# A nanobody against a bacterial NIPSNAP domain

An arginine on a beta strand stands out in this site, a long, positively charged side chain on a surface rich in aromatic rings. It belongs to the target, a bacterial NIPSNAP domain-containing protein, whose sequence here may cover just one domain.

Target: MIIERLTFHVKYGQGDALLGVIREFSKKFASELTGSNNGFRVCTDQTGPMFTVTWDTEFPNLKTWADFEEKSQSVFAREDWQAWFAKMQPLVERGERQLLSVVDM

Starting nanobody: QVQLQESGGGLVQAGGSLRLSCAASGSIFSNTITGWYRQAPGKQRELVAVIVSKRTYYADSVKGRFTISRDNAKNTVYLQMDSLRPEDTAVYYCNAHDDDDVFKRYWGQGTQVTVSS

A model of the two together, with the target as the first chain:
């Protein structure tokens, strides 16, 4: 199990706006990119640094993640995705990416 | 502000070898997702290999023949291509993810690999 974790450091006061933009992504692109079997989870920080949004996507293995990356190249070139990204980009100061392996305990 | 420069392409006979290099301007590659893609005439660009930290993944068509590696001191990613086939003829592009903008990707201009029979 692989988790791709995106952590967004959101501009002050823009947390709700970013969540709205991510919900729009979920309606427009998520099924096309992830299919029915990829899980994702969006969280906000309750006690740590304010205005932090975590977006996790689950993949069964690294091959499935690489297939997702390959498929996403054509989507990211499209005008509808670029229009969505233009709404998202100004809300965020920076993002971080982690690729995590889930350890069986 | 990251620029990627591929080198090492050329003409080679089937069964031969080439090593591609992708040098980056700026401080990139140590933990960045970096990969090689290729585009043959009339086809869509396809993933060839990817390196994430020390883990590697290869397309089935190149497994066992191609090796991706990274030299963090030189800020360079390599693709060693052995046992080349005419089907490997394509423009090869390197790609890197941005450190801060998680959807932003950098692409090189590409290097031509031609494998003659």
């Amino acid at each position: 199990m692989i988790i791709e974790r995106l952590t967004f450091h959101v501009k002050y006061g823009q947390g709700d706006a970013l969540l709205g933009v991510i919900r729009e992504f979920s309606k427009k692109f998520a099924s096309e990119l992830t299919g029915s079997n990829n899980g994702f989870r969006v969280c906000t920080d309750q006690t740590g640094p304010m205005f932090t949004v975590t977006w996790d996507t689950e993949f069964p293995n690294l091959k499935t993640w690489a297939d997702f990356e390959e498929k996403s190249q054509s989507v990211f070139a499209r005008e509808d995705w670029q229009a969505w990204f233009a709404k998202m980009q100004p809300l965020v100061e920076r993002g971080e990416r982690q690729l995590l392996s889930v350890v069986d305990m | 502000q990251v620029q990627l420069q591929e080198s090492g392409g050329g003409l080679v006979q089937a069964g031969g070898s080439l090593r591609l290099s992708c040098a980056a301007s700026g401080s990139i590659f140590s933990n960045t997702i970096t990969g090689w893609y290729r585009q043959a005439p009339g086809k869509q660009r396809e993933l060839v290999a990817v390196i994430v930290s020390k883990r590697t993944y290869y397309a089935d068509s190149v497994k066992g023949r191609f090796t991706i590696s990274r030299d963090n001191a030189k800020n360079t990613v390599y693709l060693q291509m052995d046992s080349l086939r005419p089907e490997d003829t394509a423009v090869y592009y390197c790609n890197a993810h941005d450190d801060d903008d998680v959807f932003k990707r950098y692409w090189g201009q590409g290097t031509q690999v031609t494998v003659s029979s």

Nothing here is measured: the structures are predictions, and every binding outcome is inferred from them. Residues are numbered sequentially along each chain, without an antibody numbering scheme. Each trial swaps nanobody residues in the template, the best design so far. The first template is the starting nanobody, which has no reliably predicted position on the target.

## The CDR3 loop

Trial 1 swaps Asp99 to His in CDR3, and computed binding stays about level. The swap removes a negative charge from an acidic stretch of the loop, but the histidine only grazes the target's Gly95. The template keeps Asp99.

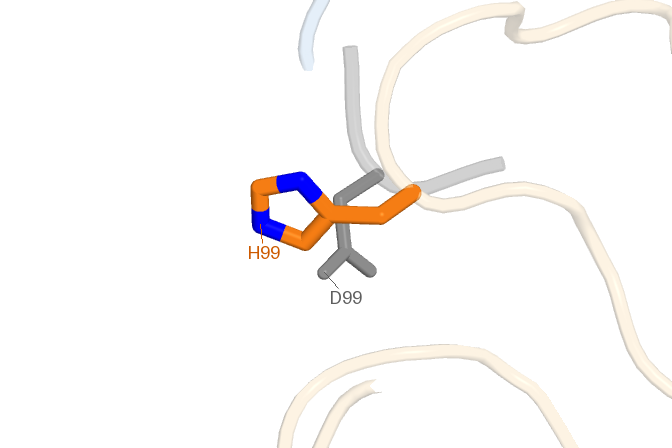
Asp99 to His has no target residue near enough to draw; close-ups show old side chains in gray, new ones in orange and target residues in blue. These views use one predicted model apiece and draw its polar contacts as dashes; a bond that most other predictions lack is treated as absent in the text.

Trial 2 pairs Asp101 to Asn with Phe103 to Tyr, both in CDR3, and the calculation is essentially indifferent. One swap neutralizes a charge and the other adds a hydroxyl to a ring. Neither this variant nor the template is placed with confidence, so there are no contacts to compare, and the template stands.

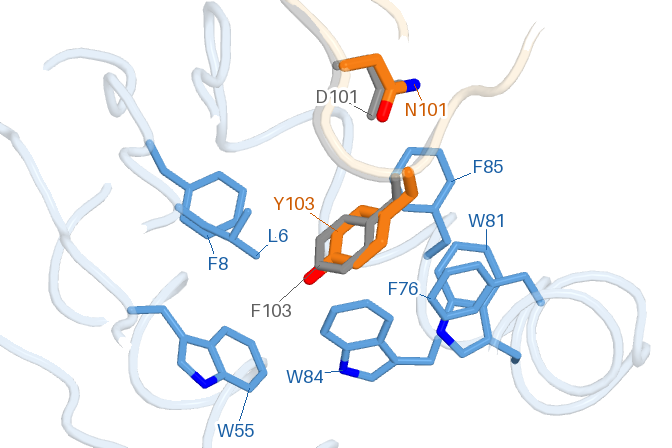
Asp101 to Asn and Phe103 to Tyr are shown with target residues including Phe8, Trp55, Phe76 and Trp81.

In trial 3, Phe103 to Ser scores below the template. Trading a large hydrophobic ring for a small polar group may remove useful packing surface, but with both placements uncertain, contacts cannot confirm this. Phe103 stays.

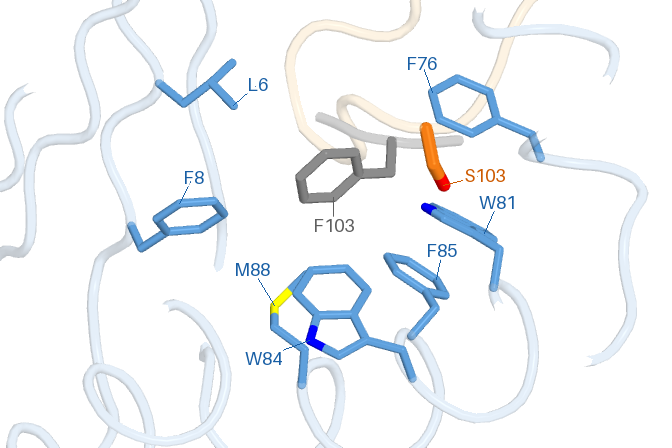
Phe103 to Ser is shown with target residues including Phe8, Phe76, Trp81 and Phe85.

## The ends of CDR3 and the neighboring loops

Trial 4 combines Thr34 to Met in CDR1 with His97 to Leu in CDR3, and computed binding goes up. The nanobody now has a defined position. Its Leu97 lies against the target's helical Trp65 and Glu69 and the strand residue Arg97, while Met34 makes no consistent contact. Leucine plausibly suits the tryptophan ring and the hydrocarbon stems of the charged residues, although the swaps are not tested separately. Both enter the template.

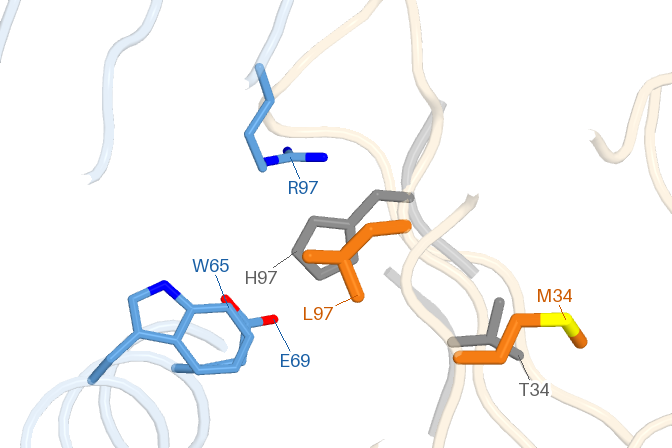
His97 to Leu and Thr34 to Met are shown with the target's Trp65, Glu69 and Arg97.

Trial 5, Leu97 to Asn with Arg105 to Glu at opposite ends of CDR3, is strongly disfavored by the calculation. In the template, the nanobody's Arg105 forms a salt bridge with the target's Glu69, despite lying near the positive charge of the target's Arg97. Glutamate would repel Glu69, and asparagine puts a polar amide where leucine packs. Either could explain why the predicted complex becomes unreliable, and neither is kept.

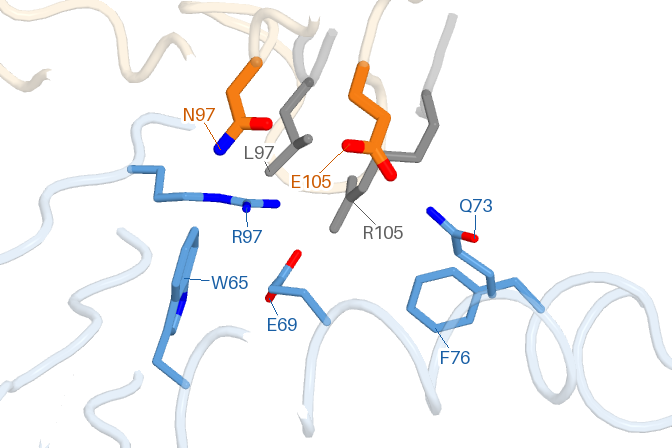
Leu97 to Asn and Arg105 to Glu are shown with target residues including Trp65, Glu69 and Arg97.

Trial 6 swaps Leu97 to Val and Phe103 to Leu, and scores far below the template. The nanobody's Phe103 normally sits in a hydrophobic pocket formed by the target's strand residues Leu6 and Phe8 and its helical Phe76, Trp81, Trp84, Phe85 and Met88. The variant has no dependable placement. Both replacements are hydrophobic but smaller, which suggests that size matters at one or both positions. The template is unchanged.

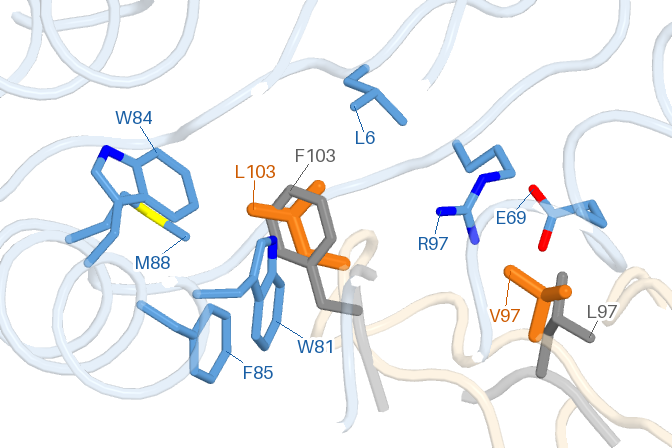
Leu97 to Val and Phe103 to Leu are shown with target residues including Glu69, Trp81, Phe85 and Arg97.

With Tyr57 to His in CDR2 and Arg105 to Gln in CDR3, trial 7 sends computed binding sharply down. The template's Tyr57 rests on the target's helical Leu62, Lys63 and Ala66. Histidine offers a smaller ring there, and neutral glutamine cannot reproduce the salt bridge to Glu69. The complex is no longer confidently modelled, and this trial alone cannot say which swap is responsible. The pair is dropped.

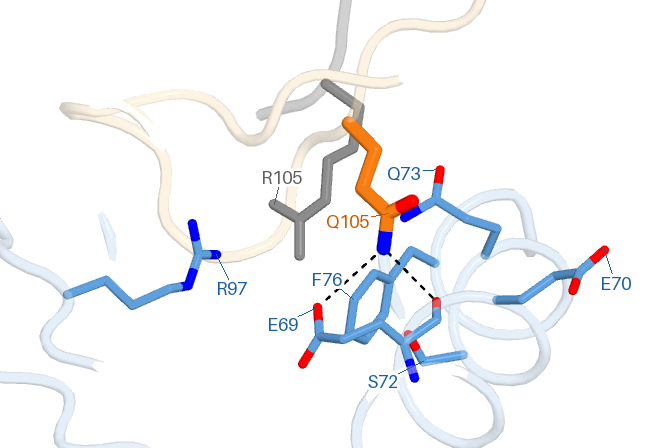
Arg105 to Gln is shown with target residues including Glu69, Gln73 and Arg97.

## Along the target's strands

Trial 8 brings together Arg55 to Asp in CDR2 and Asp100 to His in CDR3, a combination computed to be favorable. The nanobody's Arg55 hydrogen-bonds to the target's Ser101, whereas Asp55 has no lasting partner. His100 retains the main-chain hydrogen bond that Asp100 makes with the target's Gly95, and its side chain adds a bond to that glycine's backbone. Histidine can donate a hydrogen bond where a charged aspartate cannot, which may explain the gain, but a contribution from Asp55 remains possible. Both swaps are carried forward.

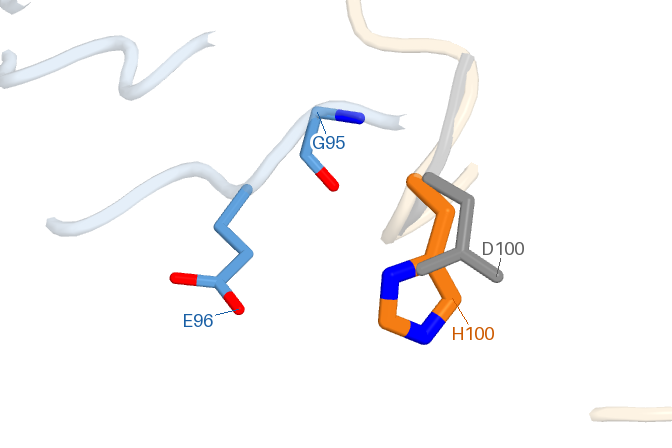
Asp100 to His is shown with the target's Gly95 and Glu96.

Trial 9 swaps Leu97 to Val and Asp98 to Tyr in CDR3, and the result scores far below the new template. Asp98 has a backbone hydrogen bond with the target's Arg97, beside the patch that Leu97 covers. The variant cannot be placed reliably. Valine may reach too little of that patch, or the bulky tyrosine may disturb the loop. Both are discarded.

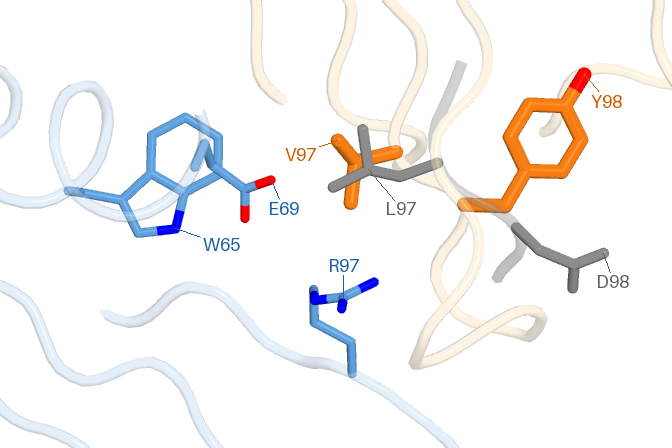
Leu97 to Val and Asp98 to Tyr are shown with the target's Trp65, Glu69 and Arg97.

In trial 10, Val102 to Thr in CDR3 is computed to be highly unfavorable. Val102 nestles against the target's Leu6, Phe8, Gly95, Glu96 and Arg97, and has a backbone hydrogen bond with that arginine. Threonine has nearly the same shape, with a hydroxyl in place of a methyl, yet the model loses its defined placement. The likely cost is burying a polar group against Leu6 and Phe8. Valine remains.

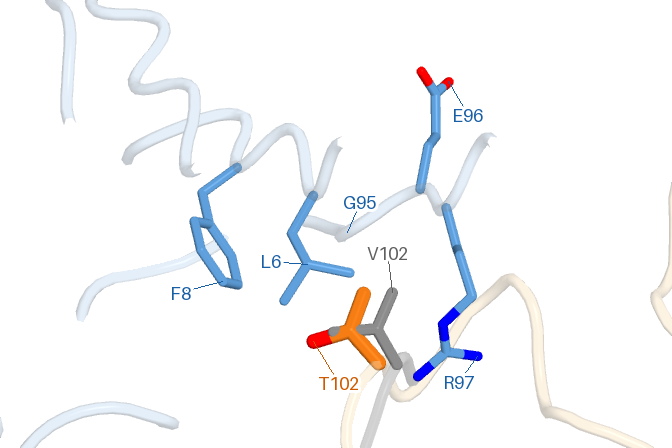
Val102 to Thr is shown with the target's Leu6, Phe8, Gly95, Glu96 and Arg97.

Computed binding also falls steeply in trial 11, which swaps Asp101 to Ser in CDR3. The aspartate only brushes the target's Phe85 and Gln89, and the serine only brushes Gly95, so their own contacts explain little. However, the nanobody's His100 loses its side-chain bond to the Gly95 backbone, suggesting that Asp101 helps shape the loop. It stays in the template.

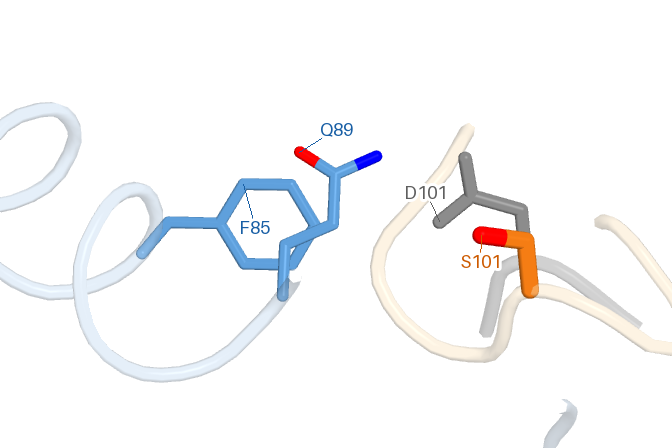
Asp101 to Ser is shown with the target's Phe85 and Gln89.

Trial 12 makes the swap Phe103 to Leu by itself, and it is heavily disfavored by the calculation. Leucine still meets the target's Phe76, Trp81 and Phe85 but no longer reaches Leu6 and Phe8 on the strand side of the pocket. The His100 side-chain bond to Gly95 also disappears. Phenylalanine, which is retained, appears to span the pocket in a way that leucine cannot.

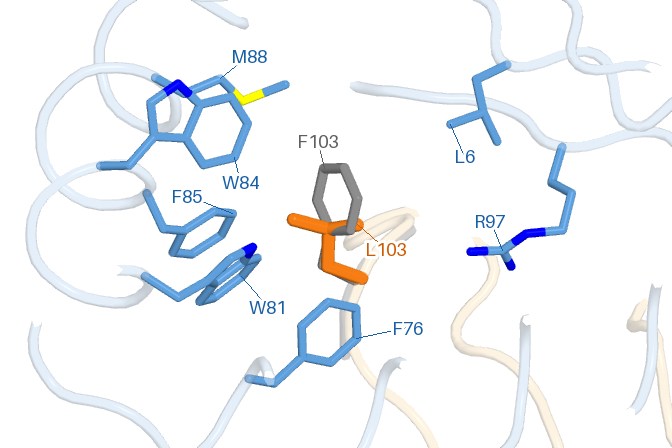
Phe103 to Leu is shown with target residues including Leu6, Phe76, Trp81 and Phe85.

## The helical face and the aromatic pocket

Trial 13, Tyr57 to Lys in CDR2, scores below the template. Lysine keeps contact with the target's Leu62 and gains a hydrogen bond to its Ser101, but leaves Lys63 and Ala66. In CDR3, His100 loses its side-chain bond to Gly95, and Val102 stops packing against the target's Arg97. A flexible, positive chain may be a poor substitute for a ring beside Lys63. The swap is not adopted.

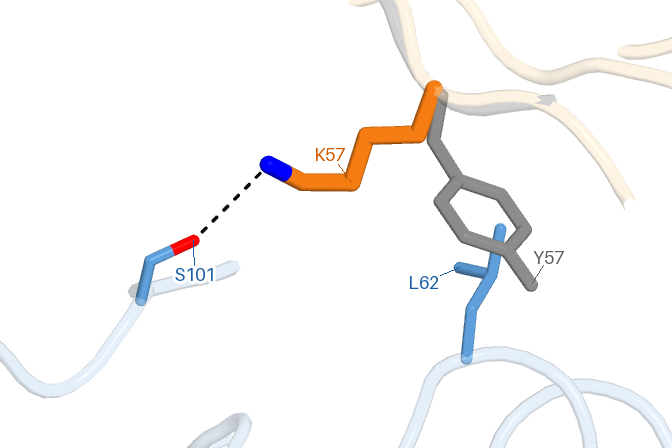
Tyr57 to Lys is shown with the target's Leu62 and Ser101, with the old binder laid onto the new pose.

Trial 14 joins Tyr57 to Phe with Val102 to Ala, and computed binding goes down. Phe57 touches only the target's Leu62. Ala102 keeps Leu6, Phe8 and the backbone bond with Arg97, but gives up packing along Gly95, Glu96 and Arg97. The nanobody's Phe103 also loses Leu6 and Phe8. Both regions seem to loosen, so the cost cannot be assigned to one swap, and the template holds.

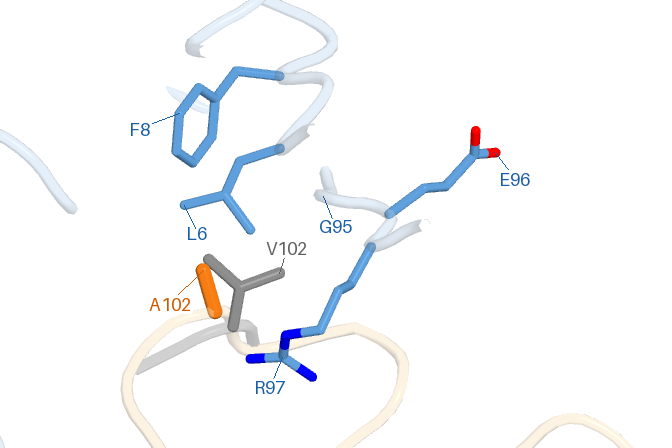
Val102 to Ala is shown with the target's Leu6, Phe8, Gly95, Glu96 and Arg97.

Trial 15 swaps Tyr57 to His alone and scores above the template. Histidine lies against the same target residues as tyrosine, Leu62, Lys63 and Ala66, so the contacts do not explain the gain. A compact, polar ring may simply suit this partly charged helix. The result also points to Arg105 to Gln as the likelier problem in trial 7, though that trial uses an earlier template. His57 is carried forward.

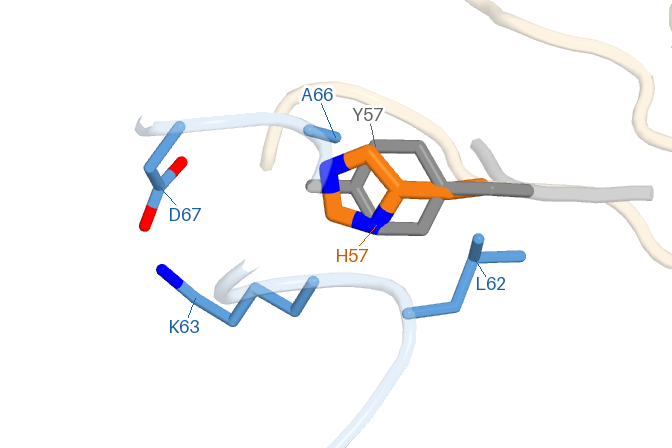
Tyr57 to His is shown with the target's Leu62, Lys63, Ala66 and Asp67.

In trial 16, Leu97 to Met with Phe103 to Trp is computed to be very unfavorable. Methionine keeps the leucine's partners, and tryptophan keeps the phenylalanine's while also reaching the target's Trp55. Yet the nanobody's Val102 loses its packing against the target's Arg97. The larger ring may displace the loop, or the more flexible methionine may anchor it less well. Despite the added contact, neither swap is kept.

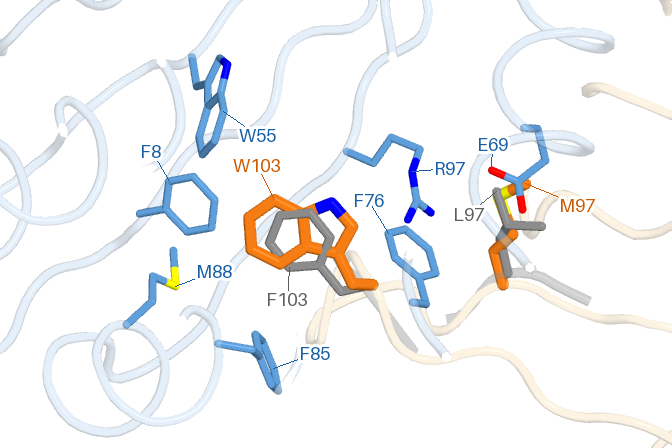
Leu97 to Met and Phe103 to Trp are shown with target residues including Trp55, Glu69, Phe85 and Arg97.

Trial 17 swaps Phe103 to Tyr and Arg105 to His, and computed binding drops a long way. No trustworthy placement remains. Tyrosine would bring a hydroxyl into the hydrophobic pocket, while histidine, shorter than arginine and mostly neutral, is unlikely to preserve the salt bridge to the target's Glu69. Their effects cannot be separated, and the template is unchanged.

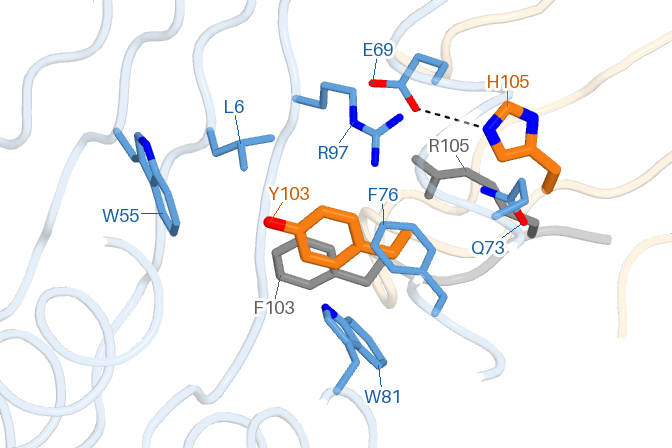
Phe103 to Tyr and Arg105 to His are shown with target residues including Trp55, Glu69, Phe76 and Trp81.

## The assembled interface

The best design is the template from trial 15, carrying Thr34 to Met, Arg55 to Asp, Tyr57 to His, His97 to Leu and Asp100 to His. It scores far above the starting nanobody, with moderate confidence in the predicted interface.

Final nanobody: QVQLQESGGGLVQAGGSLRLSCAASGSIFSNTIMGWYRQAPGKQRELVAVIVSKDTHYADSVKGRFTISRDNAKNTVYLQMDSLRPEDTAVYYCNALDDHDVFKRYWGQGTQVTVSS

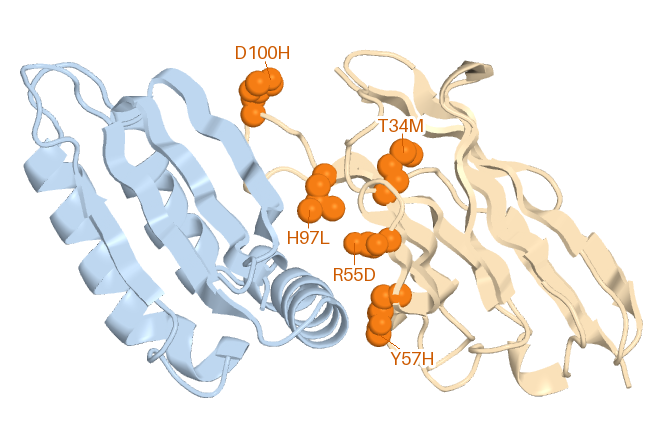
The final complex shows the target in pale blue, the nanobody in pale orange and side chains that differ from the start as orange spheres.

The predictions favor a binder that fills the target's aromatic pocket and runs its CDR3 along the neighboring strand. Phenylalanine at binder position 103 spans the pocket, with a nonpolar valine at 102 against Leu6 and Phe8. Binder residues 98, 99, 100 and 102 make backbone hydrogen bonds with the target's Gly95 or Arg97. Histidine at 100 adds a side-chain bond, and aspartate at 101 is preferred to serine despite its marginal contact.

On the helical face, the predictions favor leucine at binder position 97 against Trp65, arginine at 105 opposite Glu69, and histidine at 57 over Leu62, Lys63 and Ala66. The evidence at 97 and 105 comes only from paired swaps. The nanobody's Ile33, Val50 and Val52 and its framework Tyr37, Leu47 and Trp107 supply further packing that no trial tests.

The clearest things to avoid, by these predictions, are a smaller side chain at binder position 103, threonine at 102, serine at 101 and lysine at 57. Enlarging the ring at 103, replacing Leu97 or giving up the positive charge at 105 also looks unpromising in the combinations tried.